The target is an N-acetyltransferase domain-containing protein.

Target sequence: MSRTIPTINTHRLTLRGMRAEDFNRFAEIWAMPEVVKYIDKEPWPRGKAWDAFLKHAGHWQITGFGQWAILRHRAPEMSGQVGFFYGKRGLGADFDDAAEAGWVLAPDAHGQGYATEAVSAAHDWFDRVITGRLVCMIDPRNTGSLTLAEQMGYALMREVSYQGSPVRLFERKGPPQ

Starting binder sequence: SVKERIYDAVDDIFEEYGKIPNYKVKSLEYDEESEILYLYMRNKDDPKKIKRYRFRYIDGKYVLIGE

A model of the two together, with the target as the first chain:
């Protein structure tokens, strides 16, 4: 990388830039049906995972923010990812022009408060370093992510159809009180 | 390694600084060029108020060197 991606440490997690050696685990995570359930129609083939992996690096280089790998302290491999990006989804300027947040965890990391810990740390960094309005898009069946978005200060914008599925669009003007 | 040094220090640093009134510990962020470990804390009542503490690894532990 031509610029250093920040490394963020919490009680139990490290958020760091993805490295070449992460790709096999990255691809494994996105190949899990449980991971893509509320995001895409099918688990990702390896080529699609590679394209996304490269896009993550490019986003950091071009904009100064992007996706972190989530690692449990002392664990050998990533448990998920969290970060910010421009989606360019064609959902209106109020959505498309803001940075979008996203997060996923492998199933063995669920139910332990790791998503909350990672997402909170990432948003704290964003509010300190980048600042500004954030958006996110969440499948209404994904009740865990809906709860987490509310905790981070996201408020409902509208519900739309995106690629044949209902999704809720949210905005966040700043840190919650 | 640097990551192991940080992992060894995180609980102690967060416990000590978590005692500071009206602030919540948020993260430890390491800068490889300066070798400084930054602690960030955010005010519980005003999210725009942030405290930063700087540490350097000296004689086997991270030692506070400033804000």
């Amino acid at each position: 990388m031509s610029r250093t991606i920040p490394t963020i440490n919490t009680h139990r997690l490290t958020l760091r830039g993805m490295r070449a050696e992460d790709f096999n685990r990255f691809a494994e995570i996105w190949a899990m049906p449980e991971v893509v359930k509320y995001i895409d129609k099918e688990p990702w083939p390896r080529g699609k995972a590679w394209d996304a992996f490269l896009k993550h690096a490019g986003h950091w280089q071009i904009t100064g923010f992007g996706q972190w790998a989530i690692l449990r302290h002392r664990a050998p491999e990533m448990s998920g990812q969290v970060g910010f990006f421009y989606g360019k989804r064609g959902l209106g300027a109020d959505f498309d022009d803001a940075a979008e947040a996203g997060w996923v965890l492998a199933p063995d990391a669920h139910g332990q408060g790791y998503a909350t810990e990672a997402v909170s740390a990432a948003h704290d960094w964003f509010d300190r370093v980048i600042t500004g309005r954030l958006v996110c898009m969440i499948d209404p069946r994904n009740t865990g992510s809906l709860t987490l978005a509310e905790q981070m200060g996201y408020a409902l914008m509208r519900e739309v159809s995106y690629q044949g599925s209902p999704v809720r669009l949210f905005e966040r003007k700043g840190p919650p009180q | 390694s640097v990551k192991e040094r940080i992992y060894d220090a995180v609980d102690d640093i967060f416990e000590e600084y978590g005692k500071i009134p009206n602030y919540k510990v948020k993260s430890l962020e390491y800068d490889e060029e300066s070798e400084i470990l930054y602690l960030y804390m955010r005010n519980k009542d005003d999210p725009k108020k942030i405290k930063r503490y700087r540490f350097r690894y000296i004689d086997g532990k991270y030692v506070l060197i400033g804000e």

All structures here are modelled, and every statement about binding is a prediction drawn from them, not a measurement.

## Design 1: Ile6

Changing isoleucine 6 to alanine in the binder's first helix makes predicted affinity fall sharply. Ile6 rests against target Asn9, whereas the alanine variant has no reliable placement on the target. The small methyl group probably cannot fill the space that isoleucine occupies. The starting design remains the parent sequence.

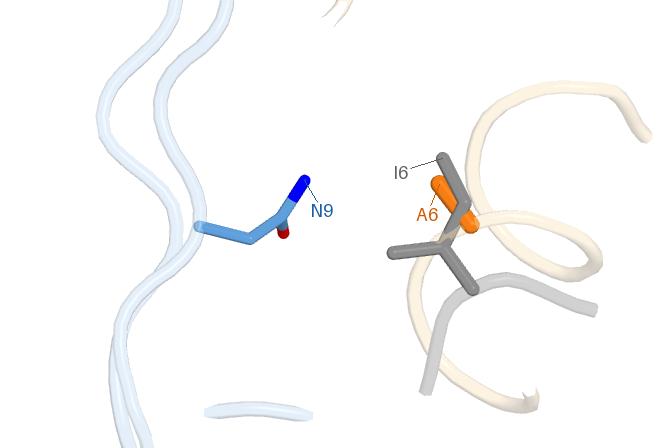
Isoleucine 6 to alanine beside target Asn9, with the old side chain in gray, the new one in orange and the target in blue. The close-ups each come from a single predicted structure, whose polar contacts are dashed; the discussion ignores those that don't recur across predictions.

## Design 2: Asp11

Predicted affinity falls steeply with aspartate 11 to glycine, in the same helix. Asp11 only grazes target His11, yet the variant's binding position becomes uncertain. So light a contact hardly explains the loss, though glycine's flexibility may contribute. The substitution is dropped.

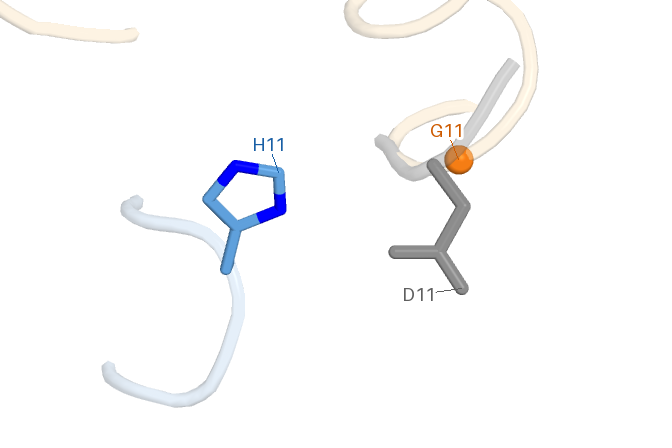
Aspartate 11 to glycine near target His11, with the variant laid onto the parent's pose.

## Design 3: Ile50

In the binder's third strand, isoleucine 50 goes to aspartate, and predicted affinity falls. Ile50 lies against target Arg128, but Asp50 finds no lasting partner despite its complementary charge. Binder Arg42 also loses its hydrogen bond to the backbone of target Asp124. Nonpolar packing seems more useful here than a negative charge, and Ile50 stays.

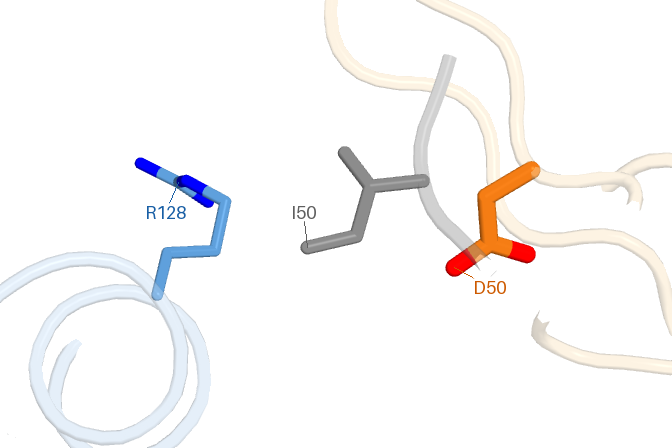
Isoleucine 50 to aspartate, shown with target Arg128.

## Design 4: Tyr30

Tyrosine 30 to proline, in the binder's first strand, brings a large fall in predicted affinity. Tyr30 merely brushes target Thr7, but the variant cannot be placed with confidence. Proline lacks a backbone NH and may distort this strand, which pairs with target Asn9 through nearby binder Leu28. The parent sequence is unchanged.

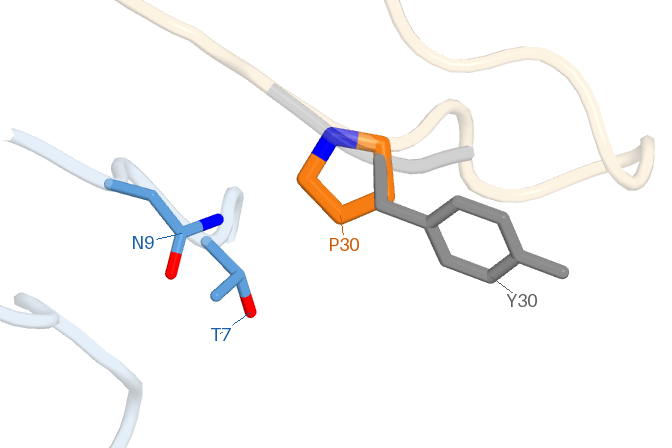
Tyrosine 30 to proline near target Thr7 and Asn9, with the variant superimposed on the parent's pose.

## Design 5: Ile6

With isoleucine 6 to leucine, predicted affinity falls sharply. The helix's packing against target Asn9 shrinks to a glancing touch, although binder Val10 now meets target His73. Since both alanine and the equally sized leucine fare badly, the site probably depends on isoleucine's branching as well as its bulk. Ile6 is retained.

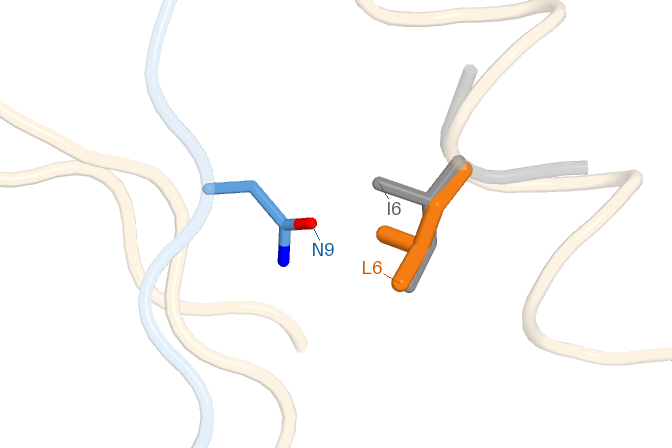
Isoleucine 6 to leucine next to target Asn9.

## Design 6: Pro47

The substitution is proline 47 to glutamate, in a binder loop, and predicted affinity falls. Pro47 sits against target Pro175 and Gln177; Glu47 keeps only the contact with Pro175. The rigid ring may shape the loop to fit the target's C-terminal tail better than a flexible, charged side chain does. Pro47 stays.

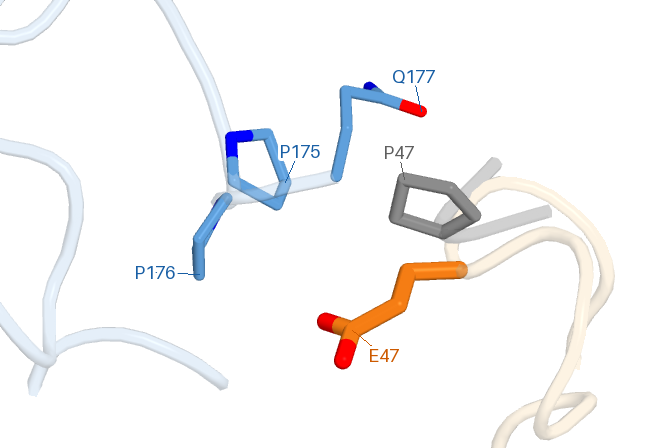
Proline 47 to glutamate beside target Pro175, Pro176 and Gln177.

## Design 7: Lys3

Changing lysine 3 to glutamine, early in the binder's first helix, makes predicted affinity rise. Lys3 has no stable partner on the target, while Gln3 hydrogen-bonds to target Asn9 and Thr14. Its amide can both donate and accept hydrogen bonds, which plausibly suits these neutral polar residues.

Elsewhere, binder Glu4 gains a salt bridge to target Arg74, and binder Val10 reaches target His73. Binder Arg42 loses its bond to the backbone of target Asp124, and binder Ile50 its packing against target Arg128. This design becomes the parent sequence.

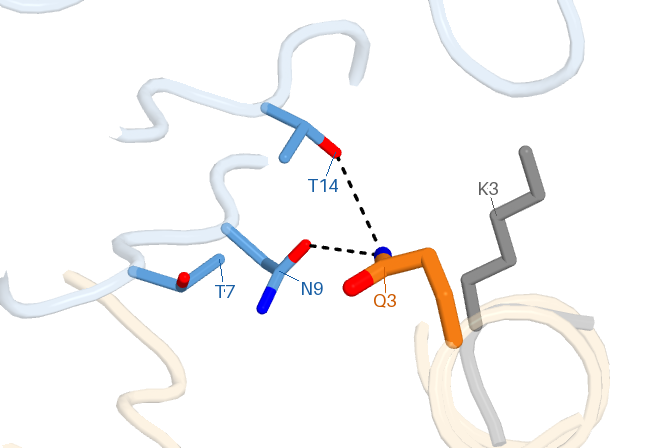
Lysine 3 to glutamine with target Thr7, Asn9 and Thr14.

## Design 8: Asp8, Phe14, Lys26 and Arg42

This design combines aspartate 8 to serine and phenylalanine 14 to valine in the helix with lysine 26 to arginine and arginine 42 to valine in the strands. Predicted affinity falls a long way.

Ser8 gives up the salt bridge to target Arg74, and Val42 the one to target Asp124. Val14 keeps target His11 but loses Thr10. Arg26 preserves lysine's salt bridge to target Asp124 and adds contact with Ala121. The lost charge pairs are a likely cause, but no single substitution can be blamed, and none is kept.

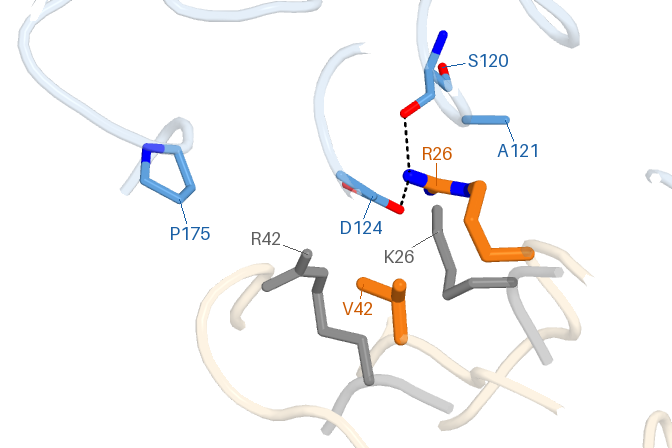
Lysine 26 to arginine and arginine 42 to valine, with target Ser120, Ala121, Asp124 and Pro175.

## Design 9: Tyr7, Val10, Ser27 and Glu29

Tyrosine 7 to glycine and valine 10 to leucine alter the helix, while serine 27 to phenylalanine and glutamate 29 to tyrosine alter the first strand. Predicted affinity falls heavily.

In the parent, Tyr7 lies against target His73 and Arg74, Val10 meets His73, Ser27 skims target Ile8 and Asn9, and Glu29 forms a salt bridge with target Arg128. The variant yields no trustworthy complex, so its contacts are unknown. Losing that bridge or crowding the strand with aromatic rings could each matter. The set is discarded.

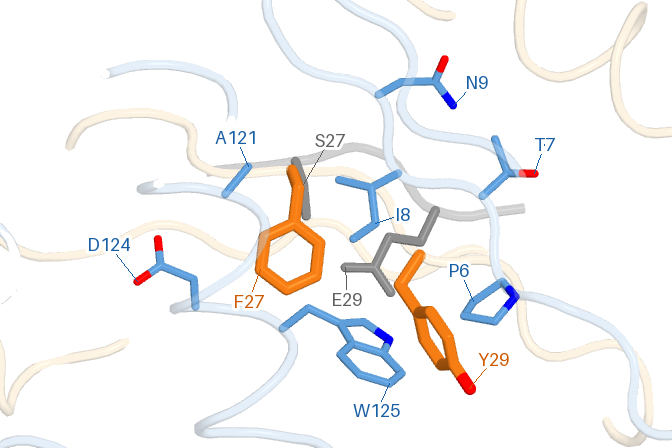
Glutamate 29 to tyrosine and serine 27 to phenylalanine, among target residues including Ile8, Asn9, Asp124 and Trp125.

## Design 10: Tyr40

A steep fall in predicted affinity follows tyrosine 40 to aspartate, in the binder's second strand. Tyr40 leans on target Arg128, and with aspartate no clear binding arrangement emerges. As at binder position 50, a short acid seems a poor replacement for a broad packing surface. Tyr40 remains.

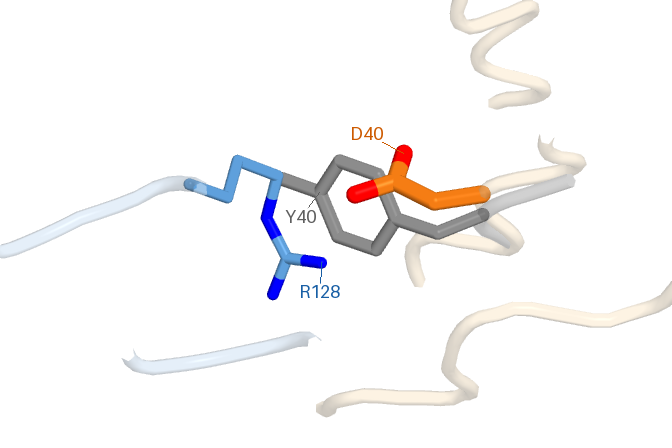
Tyrosine 40 to aspartate by target Arg128, with the variant overlaid on the parent's pose.

## Design 11: Leu28

Leucine 28 to glutamate, in the first strand, makes predicted affinity fall sharply. Leu28 hydrogen-bonds through its backbone to target Asn9, while the variant lacks a dependable docking position. Glutamate has the same backbone groups, so the trouble may be a charge placed beside the paired backbones. The substitution is not carried forward.

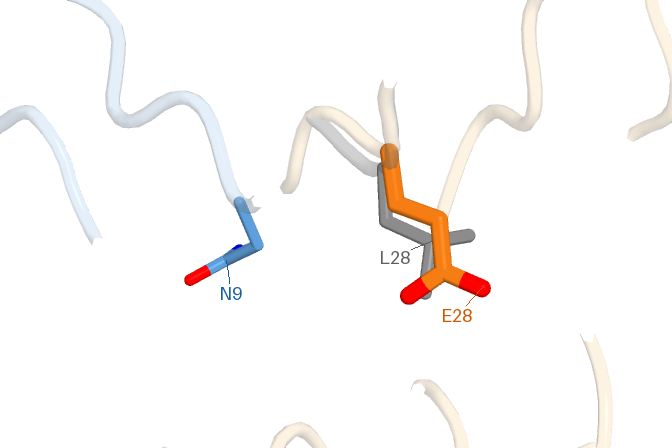
Leucine 28 to glutamate beside target Asn9.

## Design 12: Gln3, Phe14, Glu29 and Tyr40

The helix takes glutamine 3 to asparagine and phenylalanine 14 to leucine, and the strands take glutamate 29 to methionine and tyrosine 40 to glutamate. Predicted affinity falls.

The binder is now modelled in a different position. Asn3 meets target Gln163, Leu14 lightly touches target Leu91, Gly92 and Arg158, and Met29 lies against target Glu159, Val160 and Pro166. Glu40 has no persistent partner. Changing the residues that engage target Asn9, His11 and Arg128 together may undermine the original site, but their effects cannot be separated. The parent sequence stands.

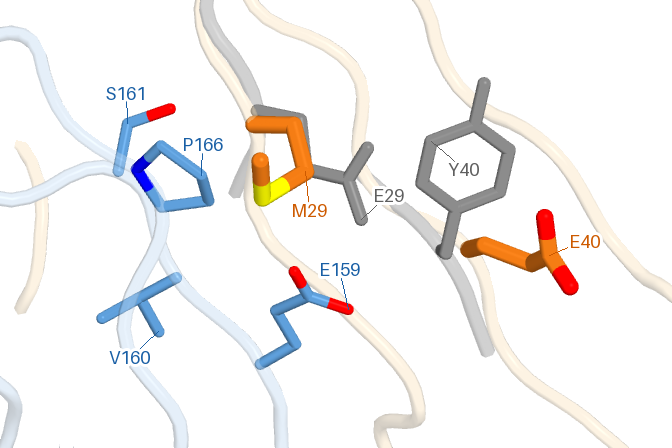
Glutamate 29 to methionine and tyrosine 40 to glutamate, with target Glu159, Val160, Ser161 and Pro166 and the old binder laid onto the new pose.

## Design 13: Arg42

Predicted affinity falls greatly on changing arginine 42 to tyrosine in the second strand. The salt bridge to target Asp124 becomes a packing contact, and Tyr42 hydrogen-bonds to target Arg128. Binder Tyr30 also gains a backbone bond to target Thr7, and binder Ile50 returns to Arg128. These additions apparently do not replace the charge pair, consistent with design 8. Arg42 is kept.

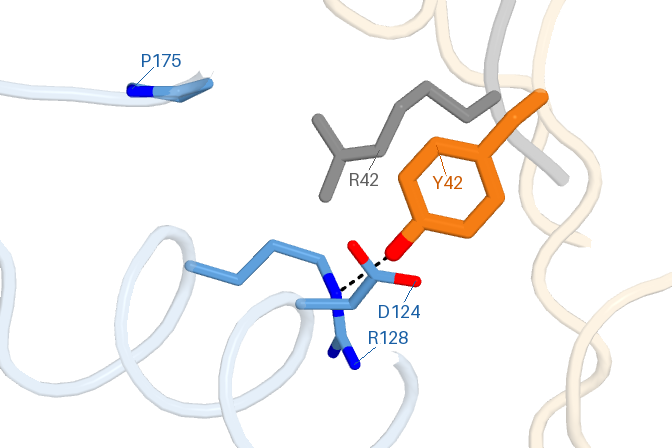
Arginine 42 to tyrosine with target Asp124, Arg128 and Pro175.

## Design 14: Tyr7

In the helix, tyrosine 7 goes to glutamate, and predicted affinity rises. Tyr7 offers packing against target His73 and Arg74. Glu7 still touches His73 but engages Arg74 through a salt bridge and hydrogen bonds involving the backbone of each residue. Binder Glu4 loses its own bridge to that arginine, while binder Val10 gains contact with target His11. A carboxylate appears to match this basic loop better than a ring does. Glu7 joins Gln3 in the parent sequence.

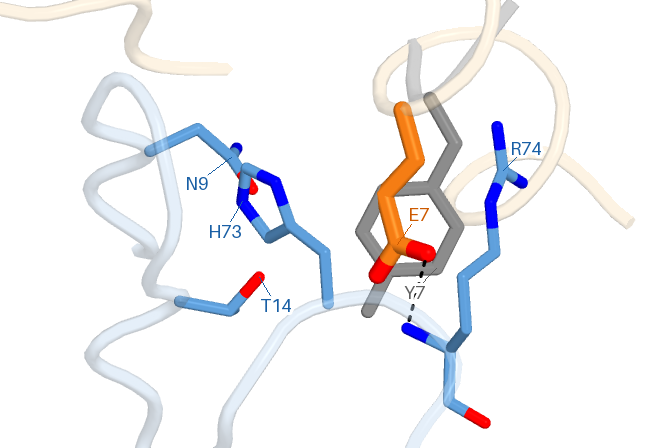
Tyrosine 7 to glutamate with target Asn9, Thr14, His73 and Arg74.

## Design 15: Asp11, Gly18, Leu28 and Met41

Aspartate 11 to proline and glycine 18 to lysine in the helix accompany leucine 28 to alanine and methionine 41 to leucine in the strands. Predicted affinity rises.

Pro11 settles against target His11, which aspartate only grazes, a notable result given that proline usually strains helices. Ala28 preserves the backbone bonds to target Asn9, suggesting that leucine's bulk is dispensable. Positions 18 and 41 make no lasting target contact before or after.

Binder Glu7 trades its salt bridge for a hydrogen bond to target Thr14, binder Glu4 rests against target Arg74, and binder Glu15 bonds to target His11 as binder Val10 loses touch with it. No substitution can be credited alone, and all are carried forward.

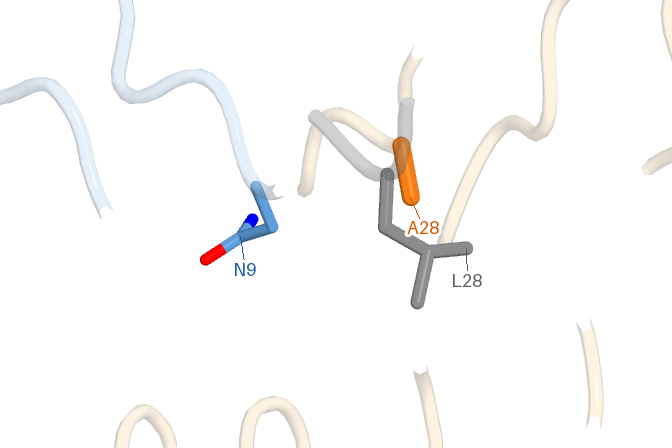
Leucine 28 to alanine next to target Asn9.

## The resulting binder

Design 15 is the best overall, with a confidently modelled interface and predicted affinity far above that of the start. It carries Gln3, Glu7, Pro11, Lys18, Ala28 and Leu41.

Final sequence: SVQERIEDAVPDIFEEYKKIPNYKVKSAEYDEESEILYLYLRNKDDPKKIKRYRFRYIDGKYVLIGE

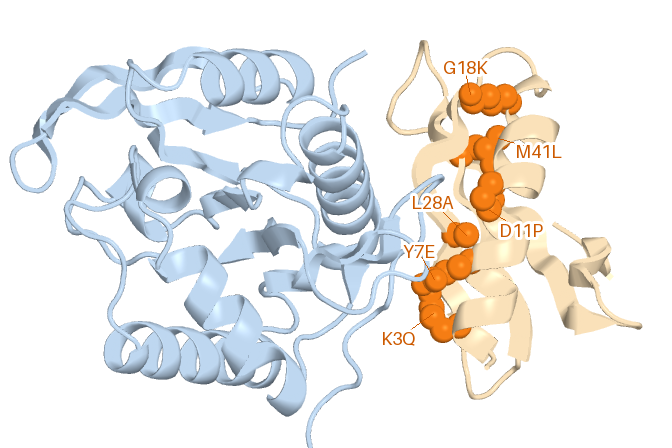
The whole final complex, with the target in pale blue, the binder in pale orange and side chains that differ from the start as orange spheres.

## What this target wants

On the binder's helix, the predictions favor glutamine at position 3 for target Asn9 and Thr14, isoleucine at 6 against Asn9, and glutamate at 7 by target His73 and Arg74. Each is supported by a single substitution. Binder Asp8 pairing with target Arg74, and binder Pro11 and Phe14 against target His11, also appear favorable, though that evidence comes from combined changes.

On the strands, they favor an undisturbed backbone at binder position 28, with leucine or alanine, to pair with target Asn9. Target Asp124 is met by positive side chains, binder Arg42 and Lys26. Target Arg128 takes a salt bridge from binder Glu29 and packing from binder Tyr40 and Ile50, while binder Pro47 fits the target's tail.

The predictions disfavor acids at binder positions 28, 40, 47 and 50, alanine or leucine at 6, glycine at 11, proline at 30 and loss of the positive charge at 42. A nearby target arginine is not reason enough to add an acid: predicted affinity rises at position 7, where the glutamate finds partners, and falls at 40 and 50, where aspartate removes a packing surface.